A lysine on one of the target's strands, with a tyrosine and a phenylalanine nearby, marks this site on the Secretion system C-terminal sorting domain-containing protein from Flavobacteriales. The binder is an antibody Fv, numbered sequentially along each chain. Every structure and binding verdict here comes from computation, not experiment.

Target: MRNIIFFIFYIFIGITQLSAQTGTRHNPMSLQNEEKVVLISPNPATNQITVNASKVSTKVNSIAIYSIIGNEVLNIRPESNTVVMNVANLKKGKYIVKTFFSNGNSEVTTLIKN

Starting design: VH: QVQLQESGPGLVKPSETLSLTCTVSGGSITDEFVDWGWIRQPPGKGLEWIGSILAGVIREYNPSLKSRVTISVDTSKNQFSLKMNSMTAADTAVYYCARLSSRRGRSSGLPVGTAFDYWGQGTLVTVSS VL: QSALTQPPSVSGAPGQRVAISCTGSSANIGADAKPHWYQQLPRTAPKLLIYGGSNRPSGVPDRFSGSQSGTSASLVITGLQPEDEADYFCQSFDSINDQEVFGTGTKVTVL

The predicted pose of the binder on its target:
């Protein structure tokens, strides 16, 4: 199980000349966001989470939490790229958190609620 | 390479429901890093986003169309579909399916938005008695 | 208003420079929201030409460039070629109405 990590290789400042040999296990033909800019903690969560997108200056437009069948259970329009969300009232289970940016980019993160 | 192909009827009567299917090859519709979308273009006019779906579960719709549009997924066939109720002559258009993916700036390496990077060939849907 | 405004047409002789404007609002063009550009050849689907204001996908010639200032963006074609005769659309995300918006389109004619 831990041997899977050995196939993840670096993206270096100087790597642009080595072409697309990044060593990810993703399909190379669907190259897109290889590095996430949204971090969610704690995960698993109990009462609240921090959604941290401070790595980028692009404004977070909204954050939505969905059940695994696609029902929206929470939606907020924050004023910051570091956002605390109350999740105490969510039932125990797995959720999808989608962070929407003002440039139309979005990022999906799995949330485990205890 | 990802390819998309629309299929469905070319003629729909007023008030009836349009049903279109997009078949995806060279990629998976459950890929969590892309959305799959529908766009339409009335003859000689501009493009209008209808809606998108991520990994078969998260649906986003154009607010002006949301009340009559449903996007669904059949993962076993690697297909996603558009259903649009209450069709009128104003809905006559070429309908495209497309992949919507997050793009990174070439110099910055940071996300610079989401673009439609692969398109189907389009299918003309005429709404007529 | 959710549309991005473009001139209906522009024209130029082979080898000349043409520019296509895309005018929006603070909701859809600005520091965060940088438009994408699509080329639509006659009777074909659109094809991504420029993304994020100025980035070219692989295979797009360097005679195509994009820029923006304020709530407007521009696509510039230098060294105009006969095969550049097409419709060109800008596209951005409208962060107030949560929708993808396309420009009105510009037909480029090569004389």
């Amino acid at each position: 199980m831990r041997n899977i990590i050995f196939f993840i290789f670096y993206i270096f400042i100087g790597i642009t000349q080595l072409s697309a040999q990044t060593g990810t296990r993703h399909n190379p033909m669907s190259l897109q966001n290889e590095e996430k800019v949204v971090l969610i903690s704690p995960n698993p969560a109990t009462n609240q989470i921090t959604v941290n997108a401070s790595k980028v200056s692009t404004k977070v437009n909204s954050i939505a939490i969905y059940s695994i069948i696609g029902n929206e259970v929470l939606n907020i329009r924050p004023e910051s790229n570091t956002v605390v969300m109350n999740v105490a009232n969510l039932k125990k289970g797995k959720y999808i958190v989608k962070t929407f940016f003002s440039n139309g980019n979005s990022e999906v993160t799995t949330l485990i609620k205890n | 390479q990802v390819q998309l192909q629309e299929s469905g009827p070319g003629l729909v009567k007023p008030s009836e429901t349009l049903s279109l299917t997009c078949t995806v090859s060279g990629g998976s519709i459950t890929d969590e890093f892309v959305d799959w979308g529908w766009i339409r273009q009335p003859p000689g006019k501009g493009l209008e986003w209808i809606g998108s779906i991520l990994a078969g579960v998260i649906r986003e719709y154009n607010p002006s169309l949301k009340s009559r549009v449903t996007i669904s997924v059949d993962t076993s066939k690697n297909q996603f579909s558009l259903k649009m109720n209450s069709m009128t002559a104003a809905d006559t258009a070429v309908y495209y399916c497309a992949r919507l993916s997050s793009r990174r700036g070439r110099s910055s390496g940071l996300p610079v938005g989401t673009a439609f990077d692969y398109w189907g060939q389009g299918t003309l849907v005429t709404v007529s008695s | 208003q959710s549309a991005l405004t473009q001139p209906p047409s522009v024209s130029g002789a082979p080898g000349q420079r043409v520019a296509i404007s895309c005018t929006g609002s603070s909701a859809n063009i600005g520091a965060d929201a940088k438009p994408h550009w699509y080329q639509q050849l006659p009777r074909t689907a659109p094809k991504l030409l420029i993304y994020g204001g100025s980035n070219r996908p692989s295979g797009v010639p360097d005679r195509f460039s994009g820029s923006q200032s304020g709530t407007s963006a521009s696509l510039v074609i230098t060294g105009l070629q006969p095969e550049d005769e097409a419709d060109y659309f800008c596209q951005s995300f409208d962060s107030i109405n949560d929708q993808e918006v396309f420009g009105t389109g510009t037909k480029v004619t090569v004389l």

At the start, that lysine, target K98, pairs with heavy-chain D35 and lies against heavy-chain L54 and I58. Each variant is built on and compared with the reference, the best design so far, and its edits carry forward only if it becomes the new reference.

The first variant combines heavy-chain R104Q with light-chain A33T and F93L. The arginine meets target N33 and the E35 backbone, the alanine grazes target S102 and N103, and the phenylalanine rests on target N103 and G104. The variant is predicted to underperform the reference. No reliable pose emerges, so the cause is unclear.

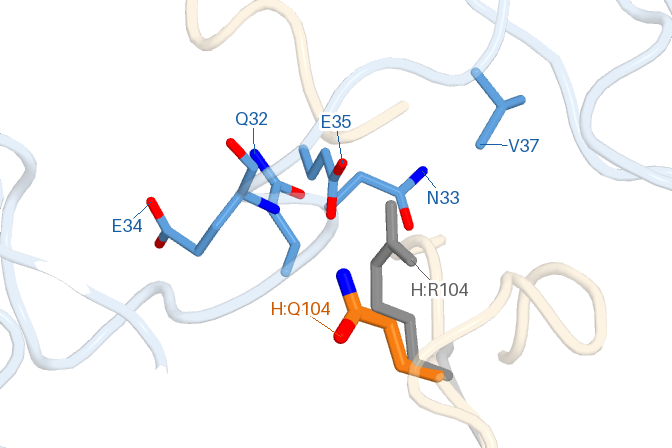
Heavy-chain R104Q is overlaid on the earlier pose near target N33 and E35, with the old side chain gray, the new one orange and target residues blue. Each close-up shows one of several predicted models, with close polar atoms joined by dashes; a bond that most other predictions lack is treated as absent in the text.

Heavy-chain G26L and S101V come with light-chain S95D. Only the light-chain serine has steady contacts, touching target S102 and hydrogen bonding through its backbone to target N61. The set is predicted to be highly detrimental to binding. The pose is uncertain, but aspartate may fit poorly in the serine's space.

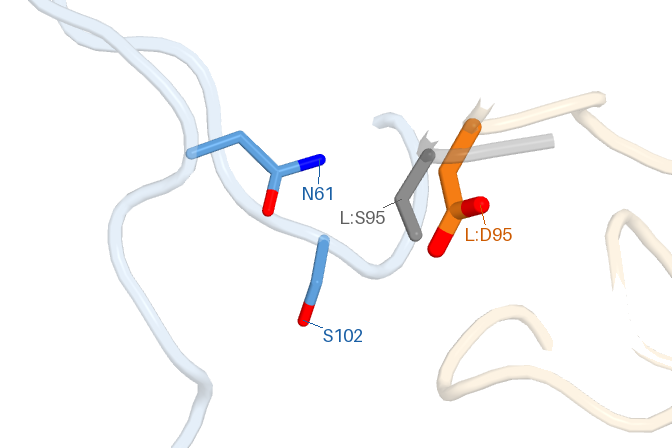
Light-chain S95D is shown with target N61 and S102.

Heavy-chain T114P replaces a CDR-H3 threonine that hydrogen bonds to the backbone of target G104 and N105. The edit is modelled as unfavorable for binding. No dependable pose results; proline lacks a hydroxyl and a backbone NH, and the loop in its present form may need the threonine's bonds.

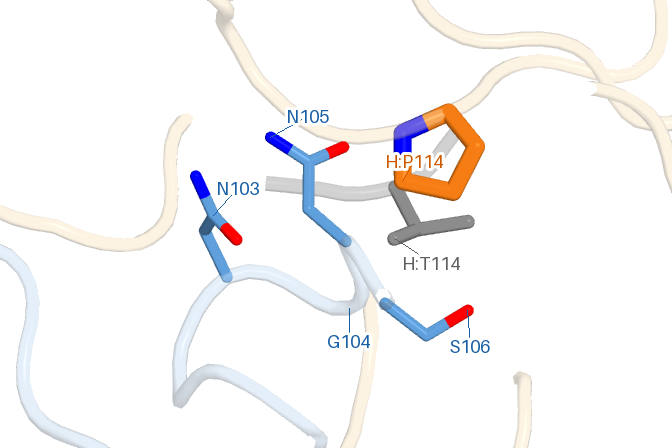
Heavy-chain T114P is shown with target N103 through S106.

Heavy-chain S102N, R103M and L110G all alter CDR-H3. The serine bonds to target N33 and N105, the arginine has no lasting partner, and the leucine touches target V56. This variant is predicted to far outperform the reference, and replaces it. In a shifted pose, the asparagine lies against target N105 and bonds to the S106 backbone, the methionine brushes N105, and the glycine sits free. The longer amide may reach the target strand better while glycine lets the loop relax, though no edit is isolated.

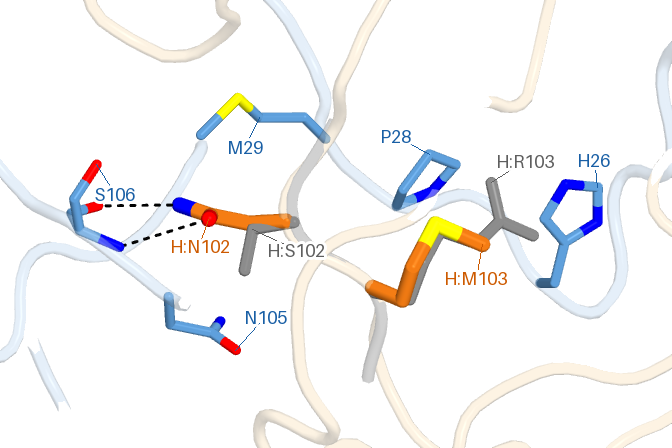
Heavy-chain S102N and R103M appear near target N105 and S106, with the old binder overlaid on the new pose.

Light-chain D32N changes a CDR-L1 aspartate that rests on target T58 and hydrogen bonds to target S102 and the K59 backbone. The edit is expected to be detrimental to binding. The pose moves, and asparagine only skims target K59, S102 and N103. Since the size hardly changes, the carboxylate's strength as a hydrogen bond acceptor probably matters.

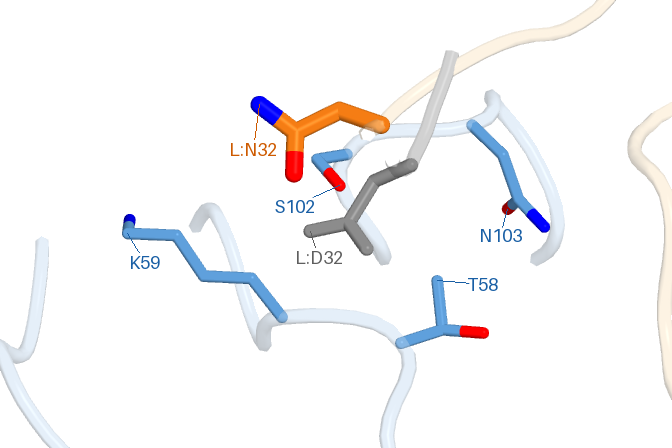
Light-chain D32N is shown with target T58, K59, S102 and N103.

Heavy-chain L54I and D117G accompany light-chain D32L. The heavy-chain leucine touches target K98 and V108, heavy-chain D117 has no stable contact, and the light-chain aspartate holds target K59 and S102. The combination is computed to be very unfavorable for binding. No pose is trustworthy, but a leucine side chain cannot supply the light-chain aspartate's hydrogen bonds, which plausibly contributes.

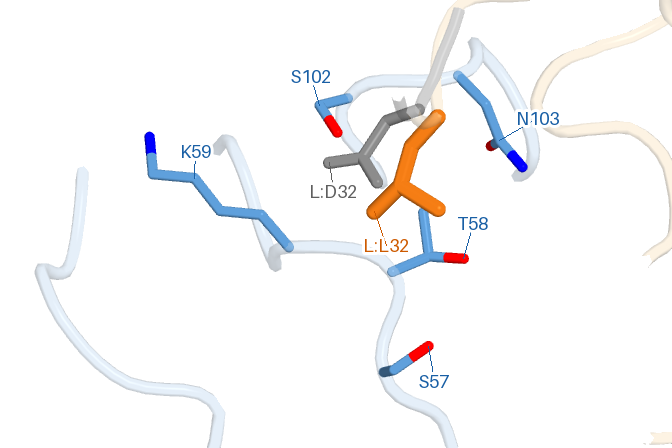
Light-chain D32L is overlaid on the earlier pose near target T58, K59 and S102.

Heavy-chain N102Y joins light-chain F93W and I96S. The asparagine engages target N105 and S106, the phenylalanine covers target F100 and S102 through G104, and the isoleucine just reaches target R77. The variant is predicted to fall far short of the reference. Its pose is unresolved; two bulkier rings might crowd this stretch of the target.

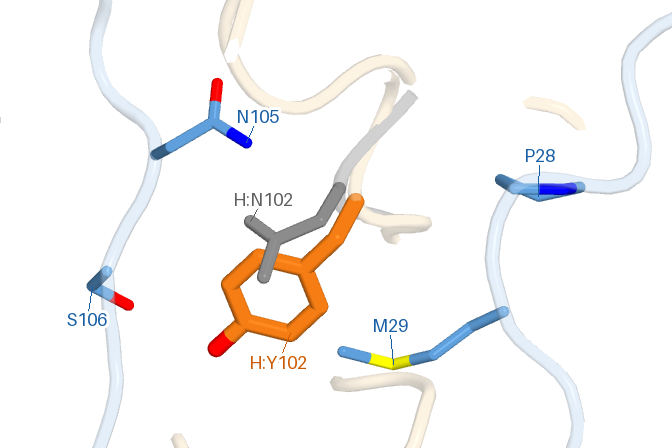
Heavy-chain N102Y is overlaid on the earlier pose near target N105 and S106.

Heavy-chain A55L, R104K and P111L come next. The CDR-H2 alanine has no steady partner, the arginine grazes target E35, and the proline skims target N103 and N105. The set is predicted to be beneficial for binding and becomes the reference. As the pose shifts, heavy-chain L55 meets target I96, and the lysine forms a salt bridge with target E35 and a backbone bond with M29. Heavy-chain L111 settles against target L31, F101 and N105, its backbone bonding to N103. Added nonpolar burial and charge pairing probably share the credit.

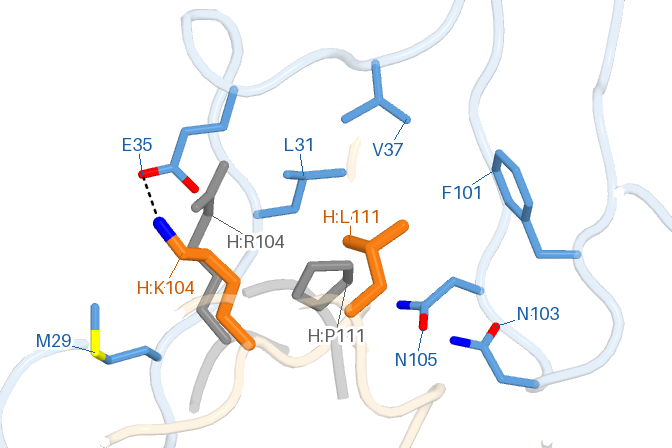
Heavy-chain P111L and R104K are shown with target M29, L31, E35, F101 and N105.

Heavy-chain L54D, V57R and N102D each introduce a charge. The leucine lies on target K98, the valine on target I69 and G70, and the asparagine bonds to target L31, N105 and S106. The edits are modelled as strongly unfavorable for binding. In an altered pose, heavy-chain D54 pairs with target K98, the arginine finds no partner, and heavy-chain D102 bonds to target N33 and N105 but not S106. The salt bridge apparently cannot repay the lost packing.

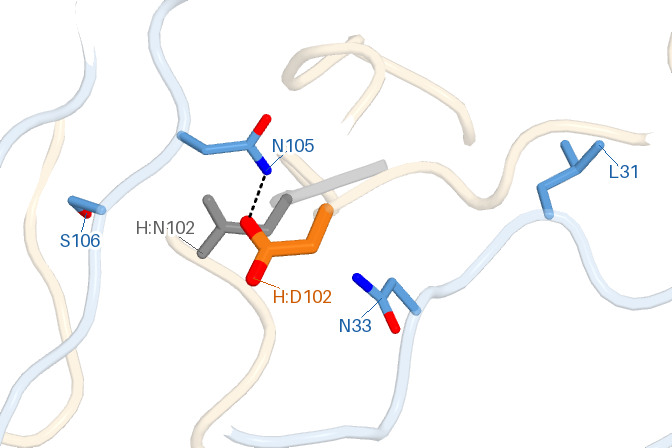
Heavy-chain N102D is shown with target L31, N33, N105 and S106.

Light-chain F93H swaps the CDR-L3 ring resting on target N103 and G104. The variant is predicted to perform like the reference and is not kept. Histidine retains those contacts despite a pose shift, suggesting that a flat ring of similar size suffices.

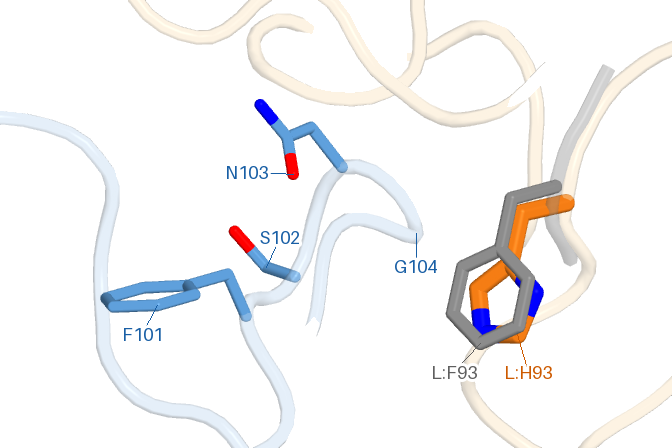
Light-chain F93H is shown with target F101 through G104.

Heavy-chain T114P is tried on the current reference, where the threonine touches target G104 and bonds to its backbone. The edit is expected to benefit binding, and this variant becomes the reference. Proline sits against target G104 and N105, and the pose adjusts: heavy-chain D31 gains a bond to target Q32, while heavy-chain D35 loses its bridge to target K98. The same edit fares worse in the starting design, so the intervening edits probably create a loop shape that suits a rigid ring.

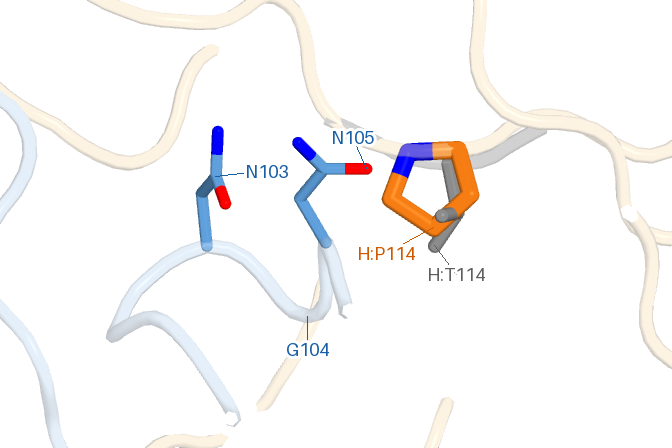
Heavy-chain T114P appears near target N103, G104 and N105, with the old binder overlaid on the new pose.

Heavy-chain L54D is combined with light-chain F93W and I96S. The leucine contacts target K98, the phenylalanine spans target F100 and S102 through G104, and the isoleucine is unengaged. The set is computed to be very unfavorable for binding. Aspartate pairs with target K98, tryptophan keeps only target N103 and G104, and serine stays clear. Reduced packing at either of the first two positions could be responsible.

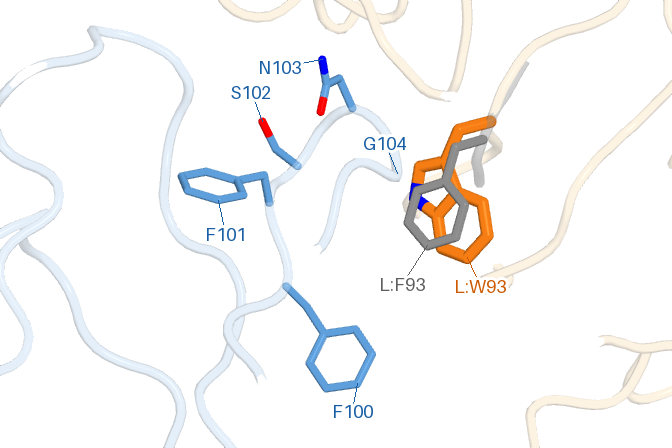
Light-chain F93W is shown with target F100 through G104.

Heavy-chain F33L and R106Y come with light-chain S95N. The phenylalanine lies along target E34 and K36, the arginine pairs with target E35, and the serine contacts target N61 and S102. The variant is predicted to underperform the reference. The pose shifts, neither new heavy-chain residue holds the target, and asparagine touches target S102 without the N61 bond. Any of these losses may contribute.

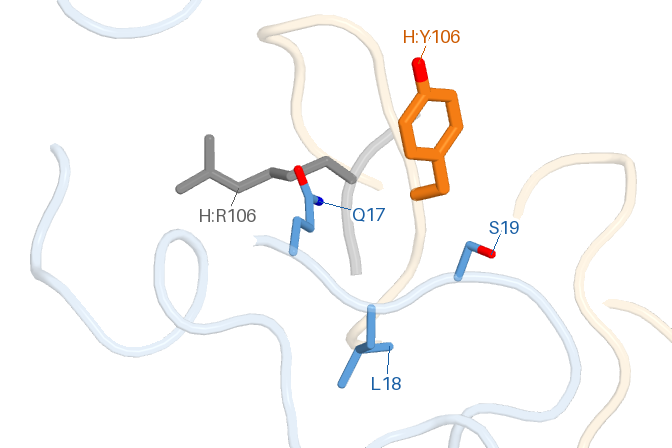
Heavy-chain R106Y appears with target Q17, L18 and S19, with the old binder overlaid on the new pose.

Heavy-chain L54D alone replaces the CDR-H2 leucine lying on target K98. It is predicted to be severely detrimental to binding. The binder adopts a different pose, with the aspartate pairing with target K94. This suggests that the position needs nonpolar contact with the hydrocarbon stem of target K98, and the edit could explain both earlier variants that contain it.

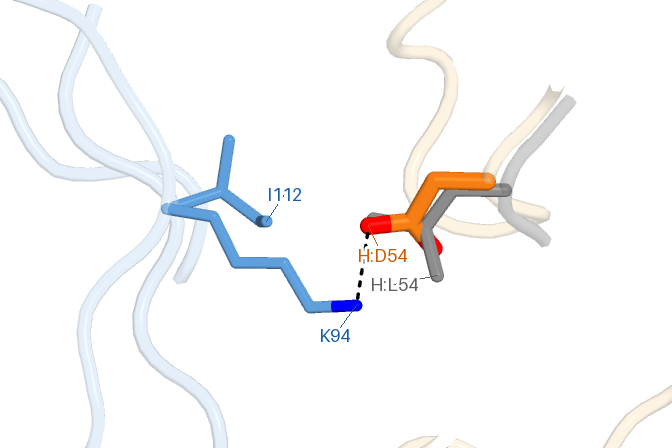
Heavy-chain L54D appears near target K94 and I112, with the old binder overlaid on the new pose.

Heavy-chain D35E lengthens a CDR-H1 acid that now only brushes target S106. The edit is modelled as neutral for binding and is not kept. Glutamate reaches far enough to hydrogen bond to target S106, but losses elsewhere, including the bond from heavy-chain G110 to target S57, may cancel the gain.

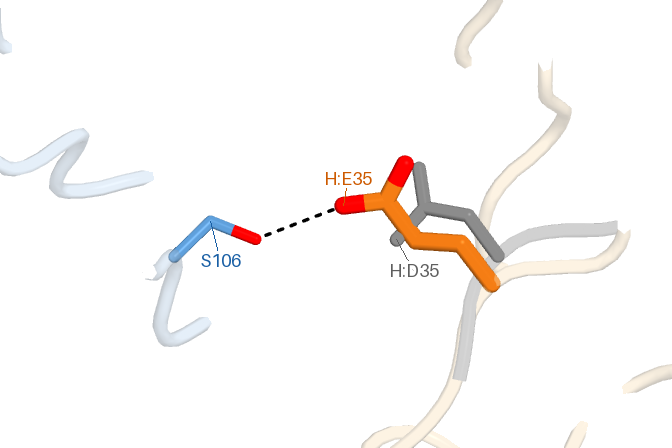
Heavy-chain D35E is shown with target S106.

Heavy-chain E32D and G110T accompany light-chain S95W. The glutamate pairs with target K36, while the glycine and serine backbones bond to target S57 and N61, respectively. The variant is predicted to underperform the reference by a wide margin. Aspartate keeps the salt bridge and adds contact with target V108, and tryptophan touches target S102, but both backbone bonds vanish. Larger side chains may prevent these loops from approaching closely.

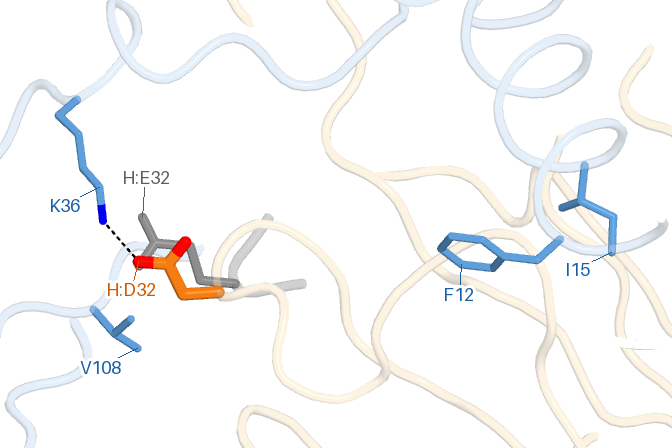
Heavy-chain E32D is shown with target F12, I15, K36 and V108.

Heavy-chain L54F and R106T join light-chain S95N. The leucine touches target K98, the arginine pairs with target E35, and the serine meets target N61 and S102. The set is computed to be strongly unfavorable for binding. In a shifted pose, phenylalanine covers target K98 and V108, but the E35 salt bridge and N61 bond are gone. Those losses may explain the drop, although the larger ring could also play a part.

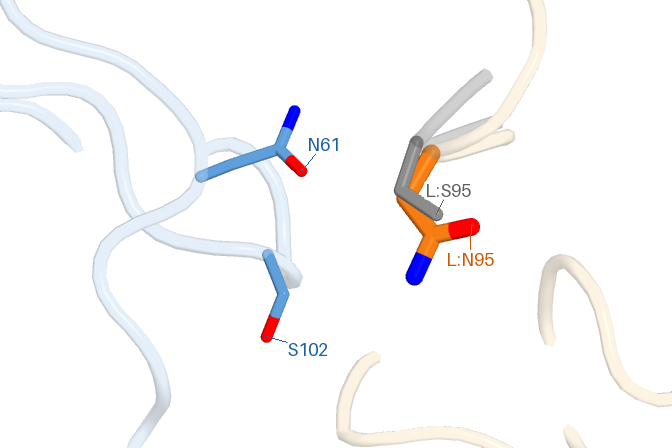
Light-chain S95N is shown with target N61 and S102.

The best design carries heavy-chain A55L, S102N, R103M, R104K, L110G, P111L and T114P, with the light chain unchanged. It is predicted to bind far better than the start, and its interface is modelled with confidence.

Final design: VH: QVQLQESGPGLVKPSETLSLTCTVSGGSITDEFVDWGWIRQPPGKGLEWIGSILLGVIREYNPSLKSRVTISVDTSKNQFSLKMNSMTAADTAVYYCARLSNMKGRSSGGLVGPAFDYWGQGTLVTVSS VL: QSALTQPPSVSGAPGQRVAISCTGSSANIGADAKPHWYQQLPRTAPKLLIYGGSNRPSGVPDRFSGSQSGTSASLVITGLQPEDEADYFCQSFDSINDQEVFGTGTKVTVL

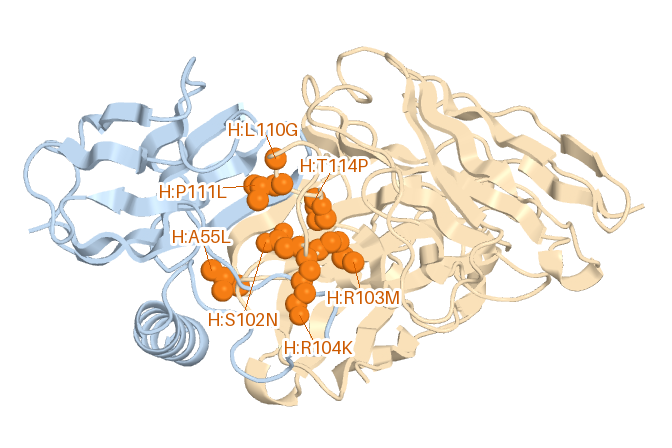
The final complex shows the target in pale blue and the binder in pale orange, with side chains that differ from the start as orange spheres.

Against this target, the predictions favor a nonpolar CDR-H2: heavy-chain L54 on target K98, heavy-chain L55 on target I96 and V108, and heavy-chain V57 and I58 near target I69 and Y66. Heavy-chain E60 meets the lysine's charge. In CDR-H3 they favor, as a group, an amide at heavy-chain 102 for target N105 and S106, lysine at heavy-chain 104 along target S30 through N33, and arginine at heavy-chain 106 for target E35. Glycine at heavy-chain 110 accompanies a leucine at 111 that fits among target V37, V56 and F101. Proline at heavy-chain 114 is favored only in the remodelled binder.

On the light chain, the predictions favor a carboxylate at position 32 for target K59 and S102, a modest ring at 93 over target N103 and G104, and a small serine at 95 beside target N61. The clearest edits to avoid are heavy-chain L54D and light-chain D32N, each tested alone. Tryptophan at light-chain 93, larger residues at light-chain 95 and loss of heavy-chain R106 also look unfavorable, though that evidence comes only from combined edits.